Reshaping an antibody Fv against a DUF2007 protein

A tryptophan on one of the target's helices is the landmark of this site, with an isoleucine, a phenylalanine and a histidine nearby on the same helix. The target was a DUF2007 domain-containing protein from unclassified Rickettsiales, and the binder an antibody Fv. All structures and binding outcomes here were computed, not measured.

Target sequence: MKILVKTNELIFLSWVKHQLNQNDINFLVFDEFISSTEGNINAFPVRVLVSENDYEKAKKLITRKESTEN

Starting binder: VH: EVQLVESGGGLVQPGGSLRLSCAASGYTFGDYFMHWVRQAPGKGLEWVGMILPYYGFTRFNPNFKDRFTISADTSKNTAYLQMNSLRAEDTAVYYCATGGGIGFTLDYWGQGTLVTVSS VL: DIQMTQSPSSLSASVGDRVTITCKSSQSLYYSNTGKNALAWYQQKPGKAPKLLIYWASSLESGVPSRFSGSGSGTDFTLTISSLQPEDFATYYCQQGLTLPLTFGQGTKVEIK

Modelled complex:
Amino acid sequence: MKILVKTNELIFLSWVKHQLNQNDINFLVFDEFISSTEGNINAFPVRVLVSENDYEKAKKLITRKESTEN
Amino acid sequence: EVQLVESGGGLVQPGGSLRLSCAASGYTFGDYFMHWVRQAPGKGLEWVGMILPYYGFTRFNPNFKDRFTISADTSKNTAYLQMNSLRAEDTAVYYCATGGGIGFTLDYWGQGTLVTVSS
Amino acid sequence: DIQMTQSPSSLSASVGDRVTITCKSSQSLYYSNTGKNALAWYQQKPGKAPKLLIYWASSLESGVPSRFSGSGSGTDFTLTISSLQPEDFATYYCQQGLTLPLTFGQGTKVEIK
């Protein structure tokens, strides 16, 4: 398993999980803590992990720069 | 081809409300962020907020908290900016822009719609 | 919030000149899990919407002429136009995408002599 992203921004995390689900890529989420109101979770960023076999496909999806139709 | 078309701009009095629309085509609307960005006449760009339309999750620039809301209707491929309690300083061209991925890039933009707040 | 400061605020140059615009952020824009800096450049012509030129500090957007390039890392970034063309008359903005709210530089107006 390889770390695809680390983030404390929940809307970005939701987008990453959505992209992976829509493309049938299995993933794991570790240290999924929701900060209450202060945003003080930098010591415990949420990590999204994918298999080594899926890593390059997943990385391509979340970078938005696939050479597909615009 | 990705296309974004804003509408709903116009003249409104201070304290009034206005709803802007952003009609999207050429991509899967629910799968990418939709942003609102504004530009006051002769000024720079200011990020207003964003939505992830599939889930309806939003984020806002704190400067607009409590006055502006963002929504989307995935059946119409349309995002909305509801602006309430408008002030003269809200006079600007309002753009929608879509994008995804790391860095929150704004890959495709509409041509903008003008909102004028004046007595 | 991350503040973005561009310089110069305006410049005039001749066709064929090399033009350099700088952008400085109040915090590092380095995104460690990708090794990328969350910095984009946009071009805006009068009466038009902005257009993405450069993403991740140095990656050229599809369809953008190769005379445009971006460089820098951390807090200091540069947009370069290697040979200025008449159609490059525009205002240029940098934008950070590391944290919300997204923030832009104040813009650099490029005028062609």
């Amino acid at each position: 398993m390889k770390i695809l992203v680390k983030t404390n921004e929940l809307i970005f995390l939701s987008w990453v999980k959505h992209q992976l689900n829509q493309n049938d890529i299995n993933f794991l989420v570790f240290d999924e803590f929701i900060s209450s109101t202060e945003g003080n979770i930098n010591a415990f960023p949420v990590r999204v992990l994918v298999s080594e076999n899926d890593y390059e496909k997943a990385k391509k999806l979340i970078t938005r720069k696939e050479s597909t139709e615009n | 081809e990705v296309q974004l078309v804003e509408s709903g701009g116009g003249l409104v009095q201070p304290g009034g409300s206005l709803r802007l629309s952003c009609a999207a085509s050429g991509y899967t609307f629910g799968d990418y962020f939709m942003h609102w960005v504004r530009q006051a006449p002769g000024k720079g760009l200011e990020w207003v907020g964003m939505i992830l339309p599939y889930y309806g999750f939003t984020r806002f620039n704190p400067n607009f908290k409590d006055r502006f809301t963002i929504s989307a209707d995935t059946s119409k491929n349309t995002a909305y900016l509801q602006m309430n309690s408008l002030r003269a300083e809200d006079t600007a061209v309002y753009y929608c822009a879509t994008g995804g991925g790391i860095g929150f890039t704004l890959d495709y933009w509409g041509q903008g719609t003008l909102v004028t707040v004046s007595s | 919030d991350i503040q973005m400061t561009q310089s110069p605020s305006s410049l005039s140059a001749s066709v064929g000149d090399r033009v350099t615009i700088t952008c400085k952020s109040s915090q590092s824009l380095y995104y460690s899990n990708t090794g990328k800096n969350a910095l984009a450049w946009y071009q805006q012509k009068p009466g038009k919407a902005p257009k993405l030129l450069i993403y991740w500090a140095s990656s050229l957007e599809s369809g953008v002429p190769s005379r445009f390039s971006g460089s820098g890392s951390g807090t200091d970034f540069t947009l370069t136009i290697s040979s200025l063309q008449p159609e490059d008359f525009a205002t240029y903005y940098c934008q950070q995408g590391l944290t919300l709210p997204l923030t832009f530089g104040q813009g650099t107006k490029v005028e062609i002599k």

Numbering is sequential along each chain, rather than by an antibody scheme. Binder residues are labelled heavy or light; unlabelled ones belong to the target. At the start, the heavy chain covered Ile11, Phe12, Trp15 and His18, while light CDR-L1 hydrogen-bonded to the strand carrying Leu4 and Lys6. Each mutant was compared with the best design so far, the incumbent.

1. Heavy D107E/light E61D was predicted to destabilize binding. Heavy Asp107 in CDR-H3 had formed a salt bridge with Arg64, and light Glu61 in CDR-L2 one with Lys65. Neither replacement held a steady contact, and the pose changed. Both swaps preserved charge, so altered reach may have been the trouble.

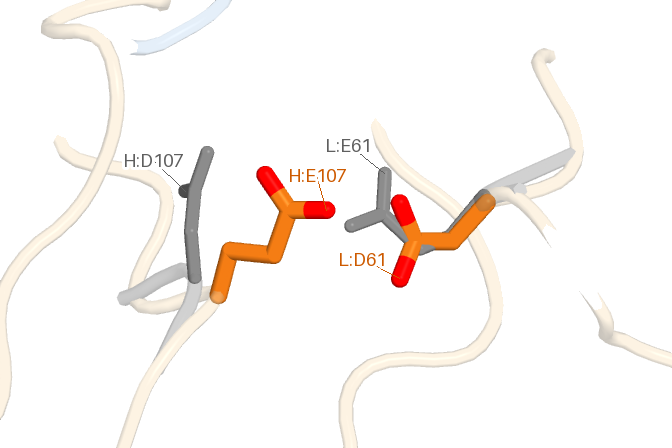
Heavy D107E/light E61D, with the old binder laid onto the new pose, old side chains gray and new ones orange; target residues, blue in these close-ups, are too distant to be drawn. Dashes in these pictures mark polar contacts in a single prediction; the discussion ignores those that don't recur across predictions.

2. Per the model, heavy D31N/heavy Y108L/light N33D probably lowered affinity sharply. Heavy Asp31 in CDR-H1 had hydrogen-bonded to His18 and made backbone hydrogen bonds with Trp15 and Gln19. Light Asn33 had bonded to the Leu4 backbone, while heavy Tyr108 only grazed Arg64. The mutant had no reliable pose, and no single swap could be blamed.

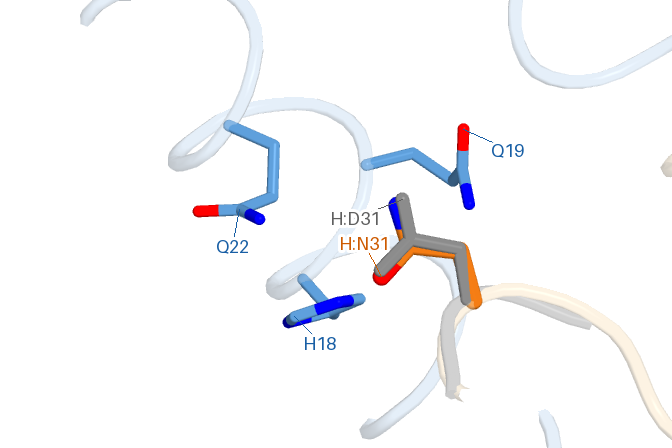
Heavy D31N laid onto the earlier pose, beside target His18, Gln19 and Gln22.

3. Heavy G26R/light N33A greatly weakened predicted binding. Heavy Gly26 had no steady contact, but light Asn33 had lain against Val5 and bonded to Leu4. No dependable pose emerged. Like aspartate, alanine cannot donate a side-chain hydrogen bond, which suggested that the amide mattered, though neither swap was tested alone.

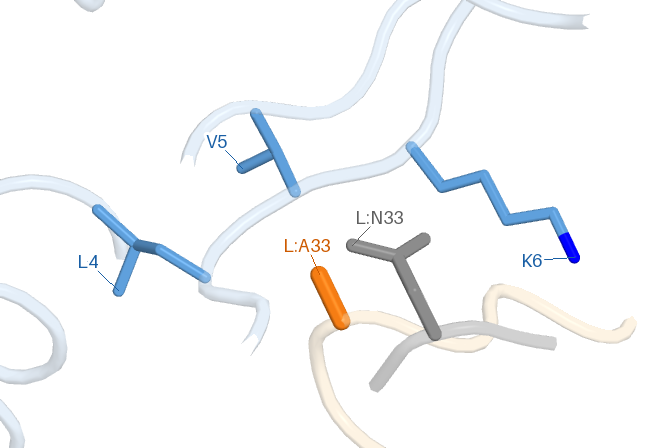
Light N33A with target Leu4, Val5 and Lys6.

4. Heavy G30T/D107W was computed to stabilize binding and became the incumbent. Heavy Trp107 gave up the salt bridge and lay against Arg64, Lys65 and Glu66; an indole suits such long side chains. Heavy Thr30 merely brushed His18, as the glycine had. As the pose shifted, heavy Tyr55 lost its His18 hydrogen bond and gained packing on Ser14, and light Tyr55 left Lys65. The tryptophan seemed the likelier contributor, but was not isolated.

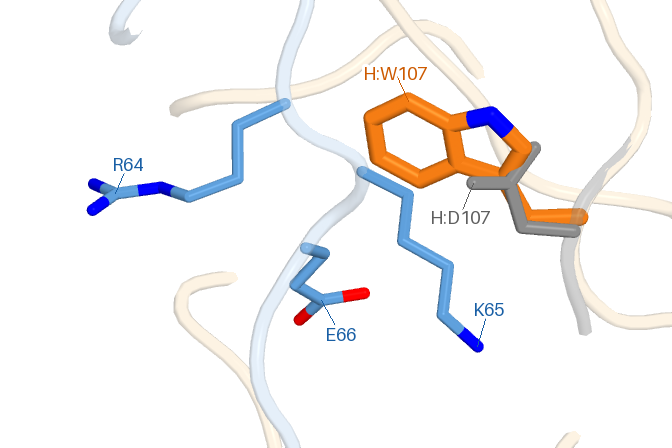
Heavy D107W with target Arg64, Lys65 and Glu66.

5. According to the model, light Y55D probably raised affinity, and it was carried forward. Neither residue at this framework position touched the target steadily. Light Asn33 took over the Lys6 backbone hydrogen bond from light Tyr31, and heavy Phe33 and Phe104 eased off Phe12. These contacts did not explain the gain.

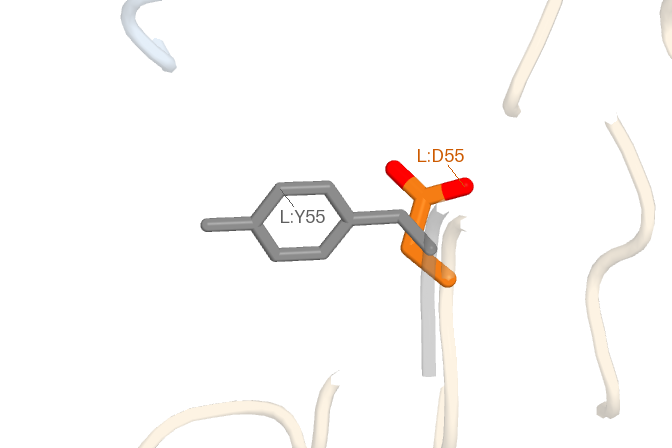
Light Y55D, with no target residue near enough to be drawn.

6. Heavy Y27K/Y55V was predicted to weaken binding greatly. Heavy Tyr27 had rested on Glu66, and heavy Tyr55 in CDR-H2 on Ser14 and His18. The lysine found no steady partner and the valine scarcely reached Ser14. Heavy Asp31 also lost its bond to Gln19, although heavy Phe33 regained Phe12. Giving up both rings' contacts with little in return plausibly accounted for the drop.

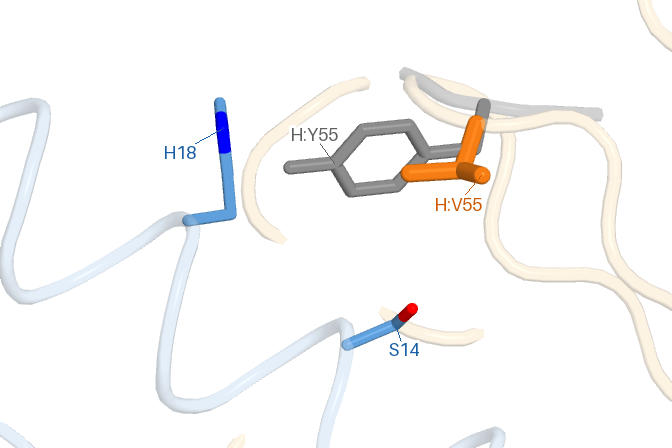
Heavy Y55V with target Ser14 and His18.

7. Heavy F104L came out as strongly destabilizing in the prediction. Old and new side chains alike only grazed Phe12, and light Asn33 lost its bond to the Lys6 backbone. So little direct change hardly explained so large a loss; perhaps the ring supported CDR-H3 and the neighbouring light chain.

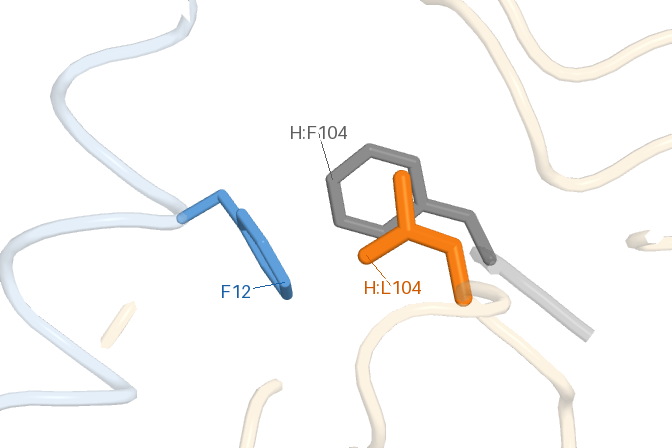
Heavy F104L with target Phe12.

8. The model indicated that heavy G101M/I102T probably cut affinity severely. In CDR-H3, heavy Gly101 had sat just against Phe12 and Trp15, and heavy Ile102 had packed on Phe12, Ile62 and Thr63. The mutant could not be placed with confidence. Methionine may have crowded the aromatics, while threonine offered a largely hydrophobic patch less to grip.

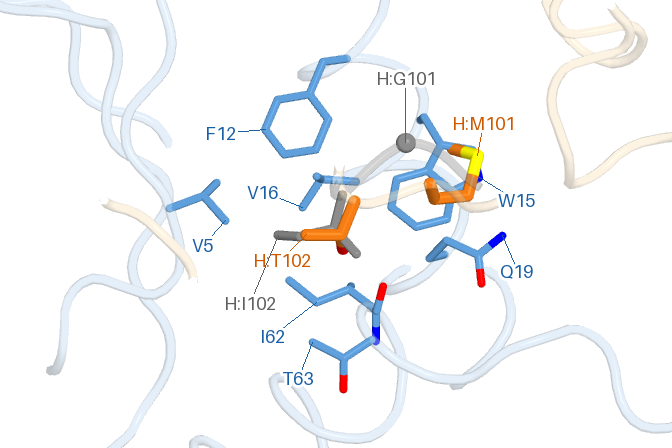
Heavy G101M/I102T laid onto the earlier pose, with target residues including Phe12, Trp15, Ile62 and Thr63.

9. Heavy D31G/G100S/G101P left predicted binding far weaker, with no trustworthy pose. It removed the heavy Asp31 carboxylate that had bonded to His18 and replaced two glycines lying close to Trp15. Lost polar contact, added bulk or a stiffened loop could each have been responsible.

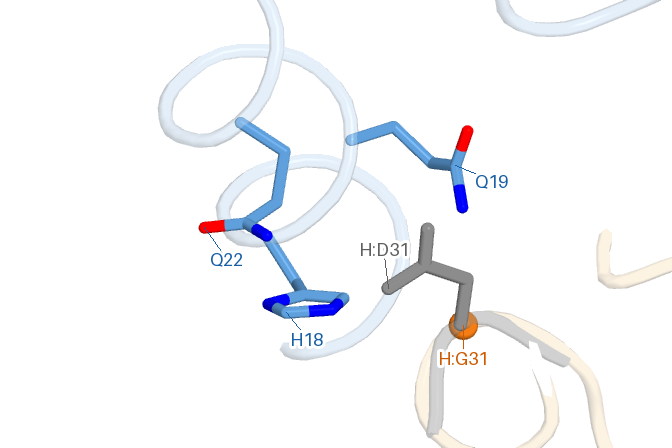
Heavy D31G laid onto the earlier pose, beside target His18, Gln19 and Gln22.

10. Heavy L52F/Y55D/F57L was predicted to stabilize binding and became the incumbent. Heavy Leu52 had packed on Ser14 and Trp15; phenylalanine extended that to Ile11 and His18. Heavy Asp55 exchanged the tyrosine's packing for a hydrogen bond to Ser14, and heavy Leu57 kept Ile11 but released Ser14. Elsewhere, heavy Arg59 gained packing on Glu9, heavy Phe104 returned to Phe12, and light Asn33 switched from Lys6 to Leu4. The new ring may have covered what the departing rings vacated, but the swaps shared the credit.

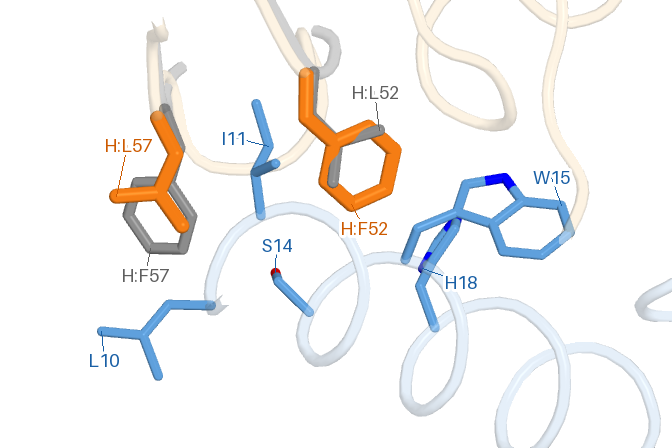
Heavy L52F/F57L with target Leu10, Ile11, Ser14, Trp15 and His18.

11. By the model's account, light T34A probably left affinity about the same, and the incumbent stayed. Threonine and alanine both just skimmed Lys59 and Thr63, so the hydroxyl at this CDR-L1 position apparently contributed little.

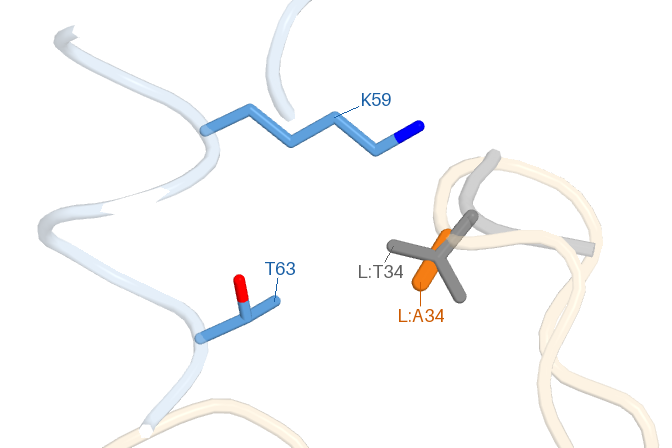
Light T34A with target Lys59 and Thr63.

12. Heavy Y27R/M50N weakened computed binding. Heavy position 27 now had no steady contact with either side chain, but heavy Met50 had packed on Ile11, which asparagine scarcely touched. Light Trp56 lost its bond to the Thr63 backbone, while heavy Trp107 picked up Glu66. A short polar amide against isoleucine was the likelier culprit, though it was not tested alone.

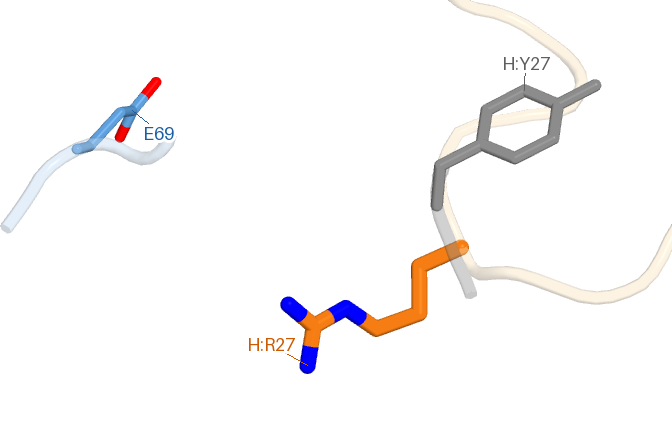
Heavy Y27R with target Glu69.

13. Heavy F33R/heavy L57F/light K36S was predicted to be strongly destabilizing and yielded no reliable pose. Heavy Phe33 had packed on Ile11 and Trp15, heavy Leu57 on Ile11, and light Lys36 had no steady partner. Since earlier incumbents carried heavy Phe57, suspicion fell mainly on placing a charged arginine against that hydrophobic surface.

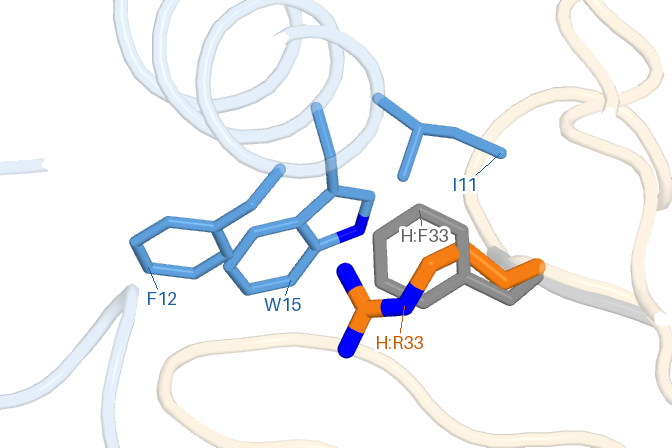
Heavy F33R laid onto the earlier pose, with target Ile11, Phe12 and Trp15.

14. In the model, heavy T105Y probably made little difference to affinity, and it was not kept. Neither side chain at this CDR-H3 position engaged the target steadily. Light Trp56 lost its packing on Thr63, at no evident cost.

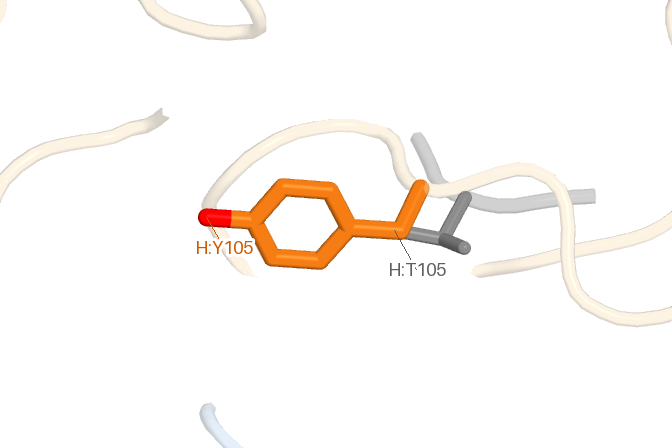
Heavy T105Y, with no target residue near enough to be drawn.

15. Heavy G101L greatly weakened predicted binding. The glycine had lain lightly against Phe12, Trp15 and Ile62, and the leucine mutant had no dependable pose. This lone swap was enough to do the damage, suggesting either no room for a side chain or a backbone shape that needed glycine.

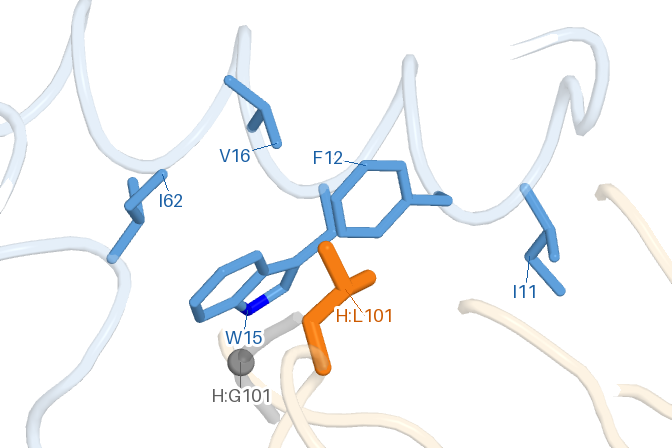
Heavy G101L with target Ile11, Phe12, Trp15, Val16 and Ile62.

16. Heavy I102Y/F104H was computed to destabilize binding. Heavy Tyr102 kept Phe12 and Ile62, added Val5 and Thr63, and bonded to the Leu4 backbone, but lost the isoleucine's backbone-to-backbone hydrogen bond with Ile62. Heavy His104 left Phe12 to bond with Glu9. Meanwhile heavy Arg59 lost its Glu9 salt bridge and light Asn33 its Leu4 bond. The newcomers seemed to displace established contacts rather than add to them.

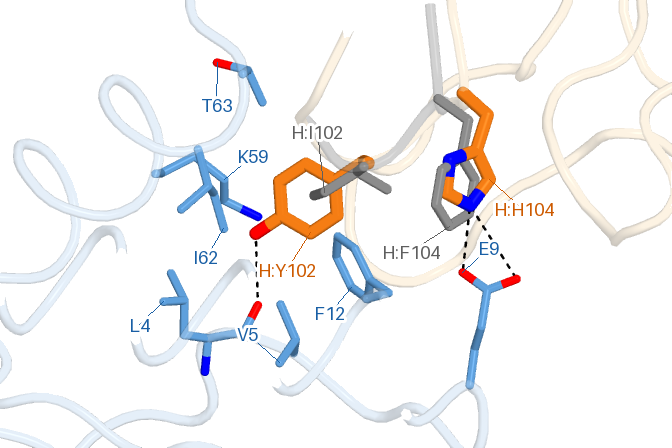
Heavy I102Y/F104H with target residues including Leu4, Val5, Glu9, Phe12 and Ile62.

17. Per the model, heavy I51V/heavy G101I/light T34D probably reduced affinity drastically. Heavy Ile51 had only grazed Ile11, and light Thr34 had skimmed Lys59 and Thr63. Again no confident placement emerged. Given the leucine result, isoleucine at heavy 101, beside Phe12 and Trp15, was a plausible sufficient cause.

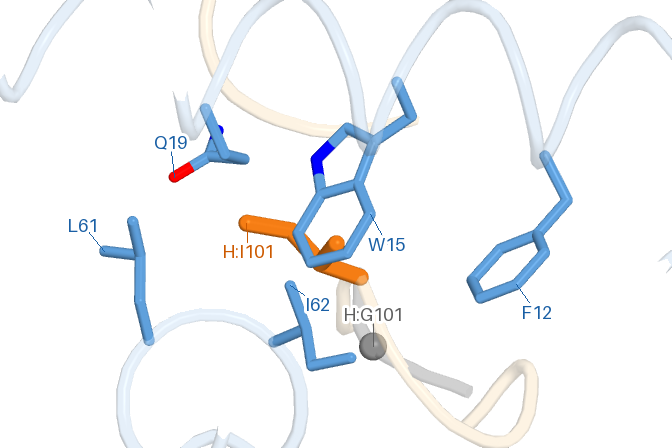
Heavy G101I laid onto the earlier pose, with target Phe12, Trp15, Gln19, Leu61 and Ile62.

18. Light L100M left predicted binding essentially as it was, and was not kept. Both side chains at this CDR-L3 position packed on Glu9, so similar hydrophobic bulk appeared to serve equally well.

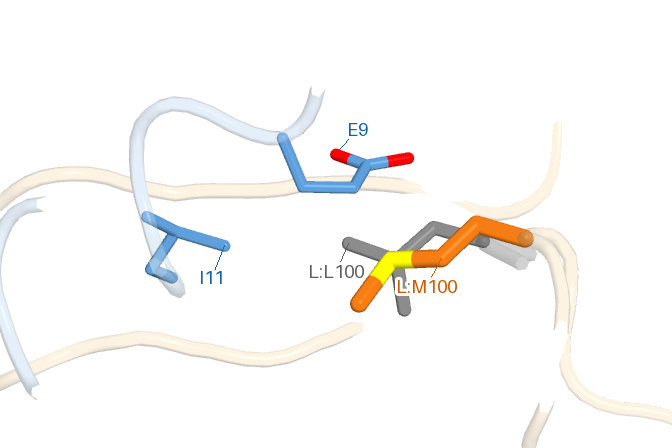
Light L100M with target Glu9 and Ile11.

The best design was mutant 10, carrying heavy G30T/L52F/Y55D/F57L/D107W and light Y55D. It was predicted to bind far better than the start, with a confidently modelled interface.

Final binder: VH: EVQLVESGGGLVQPGGSLRLSCAASGYTFTDYFMHWVRQAPGKGLEWVGMIFPYDGLTRFNPNFKDRFTISADTSKNTAYLQMNSLRAEDTAVYYCATGGGIGFTLWYWGQGTLVTVSS VL: DIQMTQSPSSLSASVGDRVTITCKSSQSLYYSNTGKNALAWYQQKPGKAPKLLIDWASSLESGVPSRFSGSGSGTDFTLTISSLQPEDFATYYCQQGLTLPLTFGQGTKVEIK

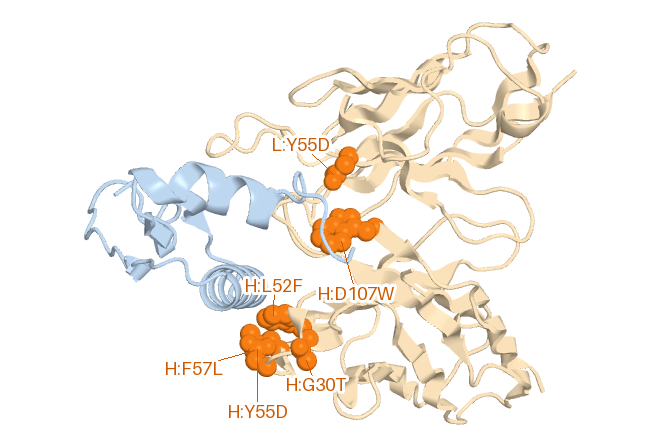
The whole final complex, target pale blue and binder pale orange, with side chains that differ from the start as orange spheres.

The predictions favored a hydrophobic cover for Ile11 and Trp15, supplied by heavy Phe33, Met50, Phe52 and Leu57, with heavy Ile102 and Phe104 against Phe12. Lone swaps made the clearest case for glycine at heavy 101, phenylalanine at heavy 104 and, for unclear reasons, aspartate at light 55. Around that core, the favored design set heavy Asp31 and Tyr54 against His18, heavy Asp55 against Ser14, heavy Arg59 against Glu9, and heavy Trp107 and light Glu61 against Arg64. Light Tyr31, Asn33 and Trp56 hydrogen-bonded to exposed target backbone. Light 34, light 100 and heavy 105 tolerated the lone swaps tried. The predictions argued against a side chain at heavy 101 and, less directly, against polar replacements in the hydrophobic cover, loss of heavy Asp31 or light Asn33, and new contacts that displace existing ones.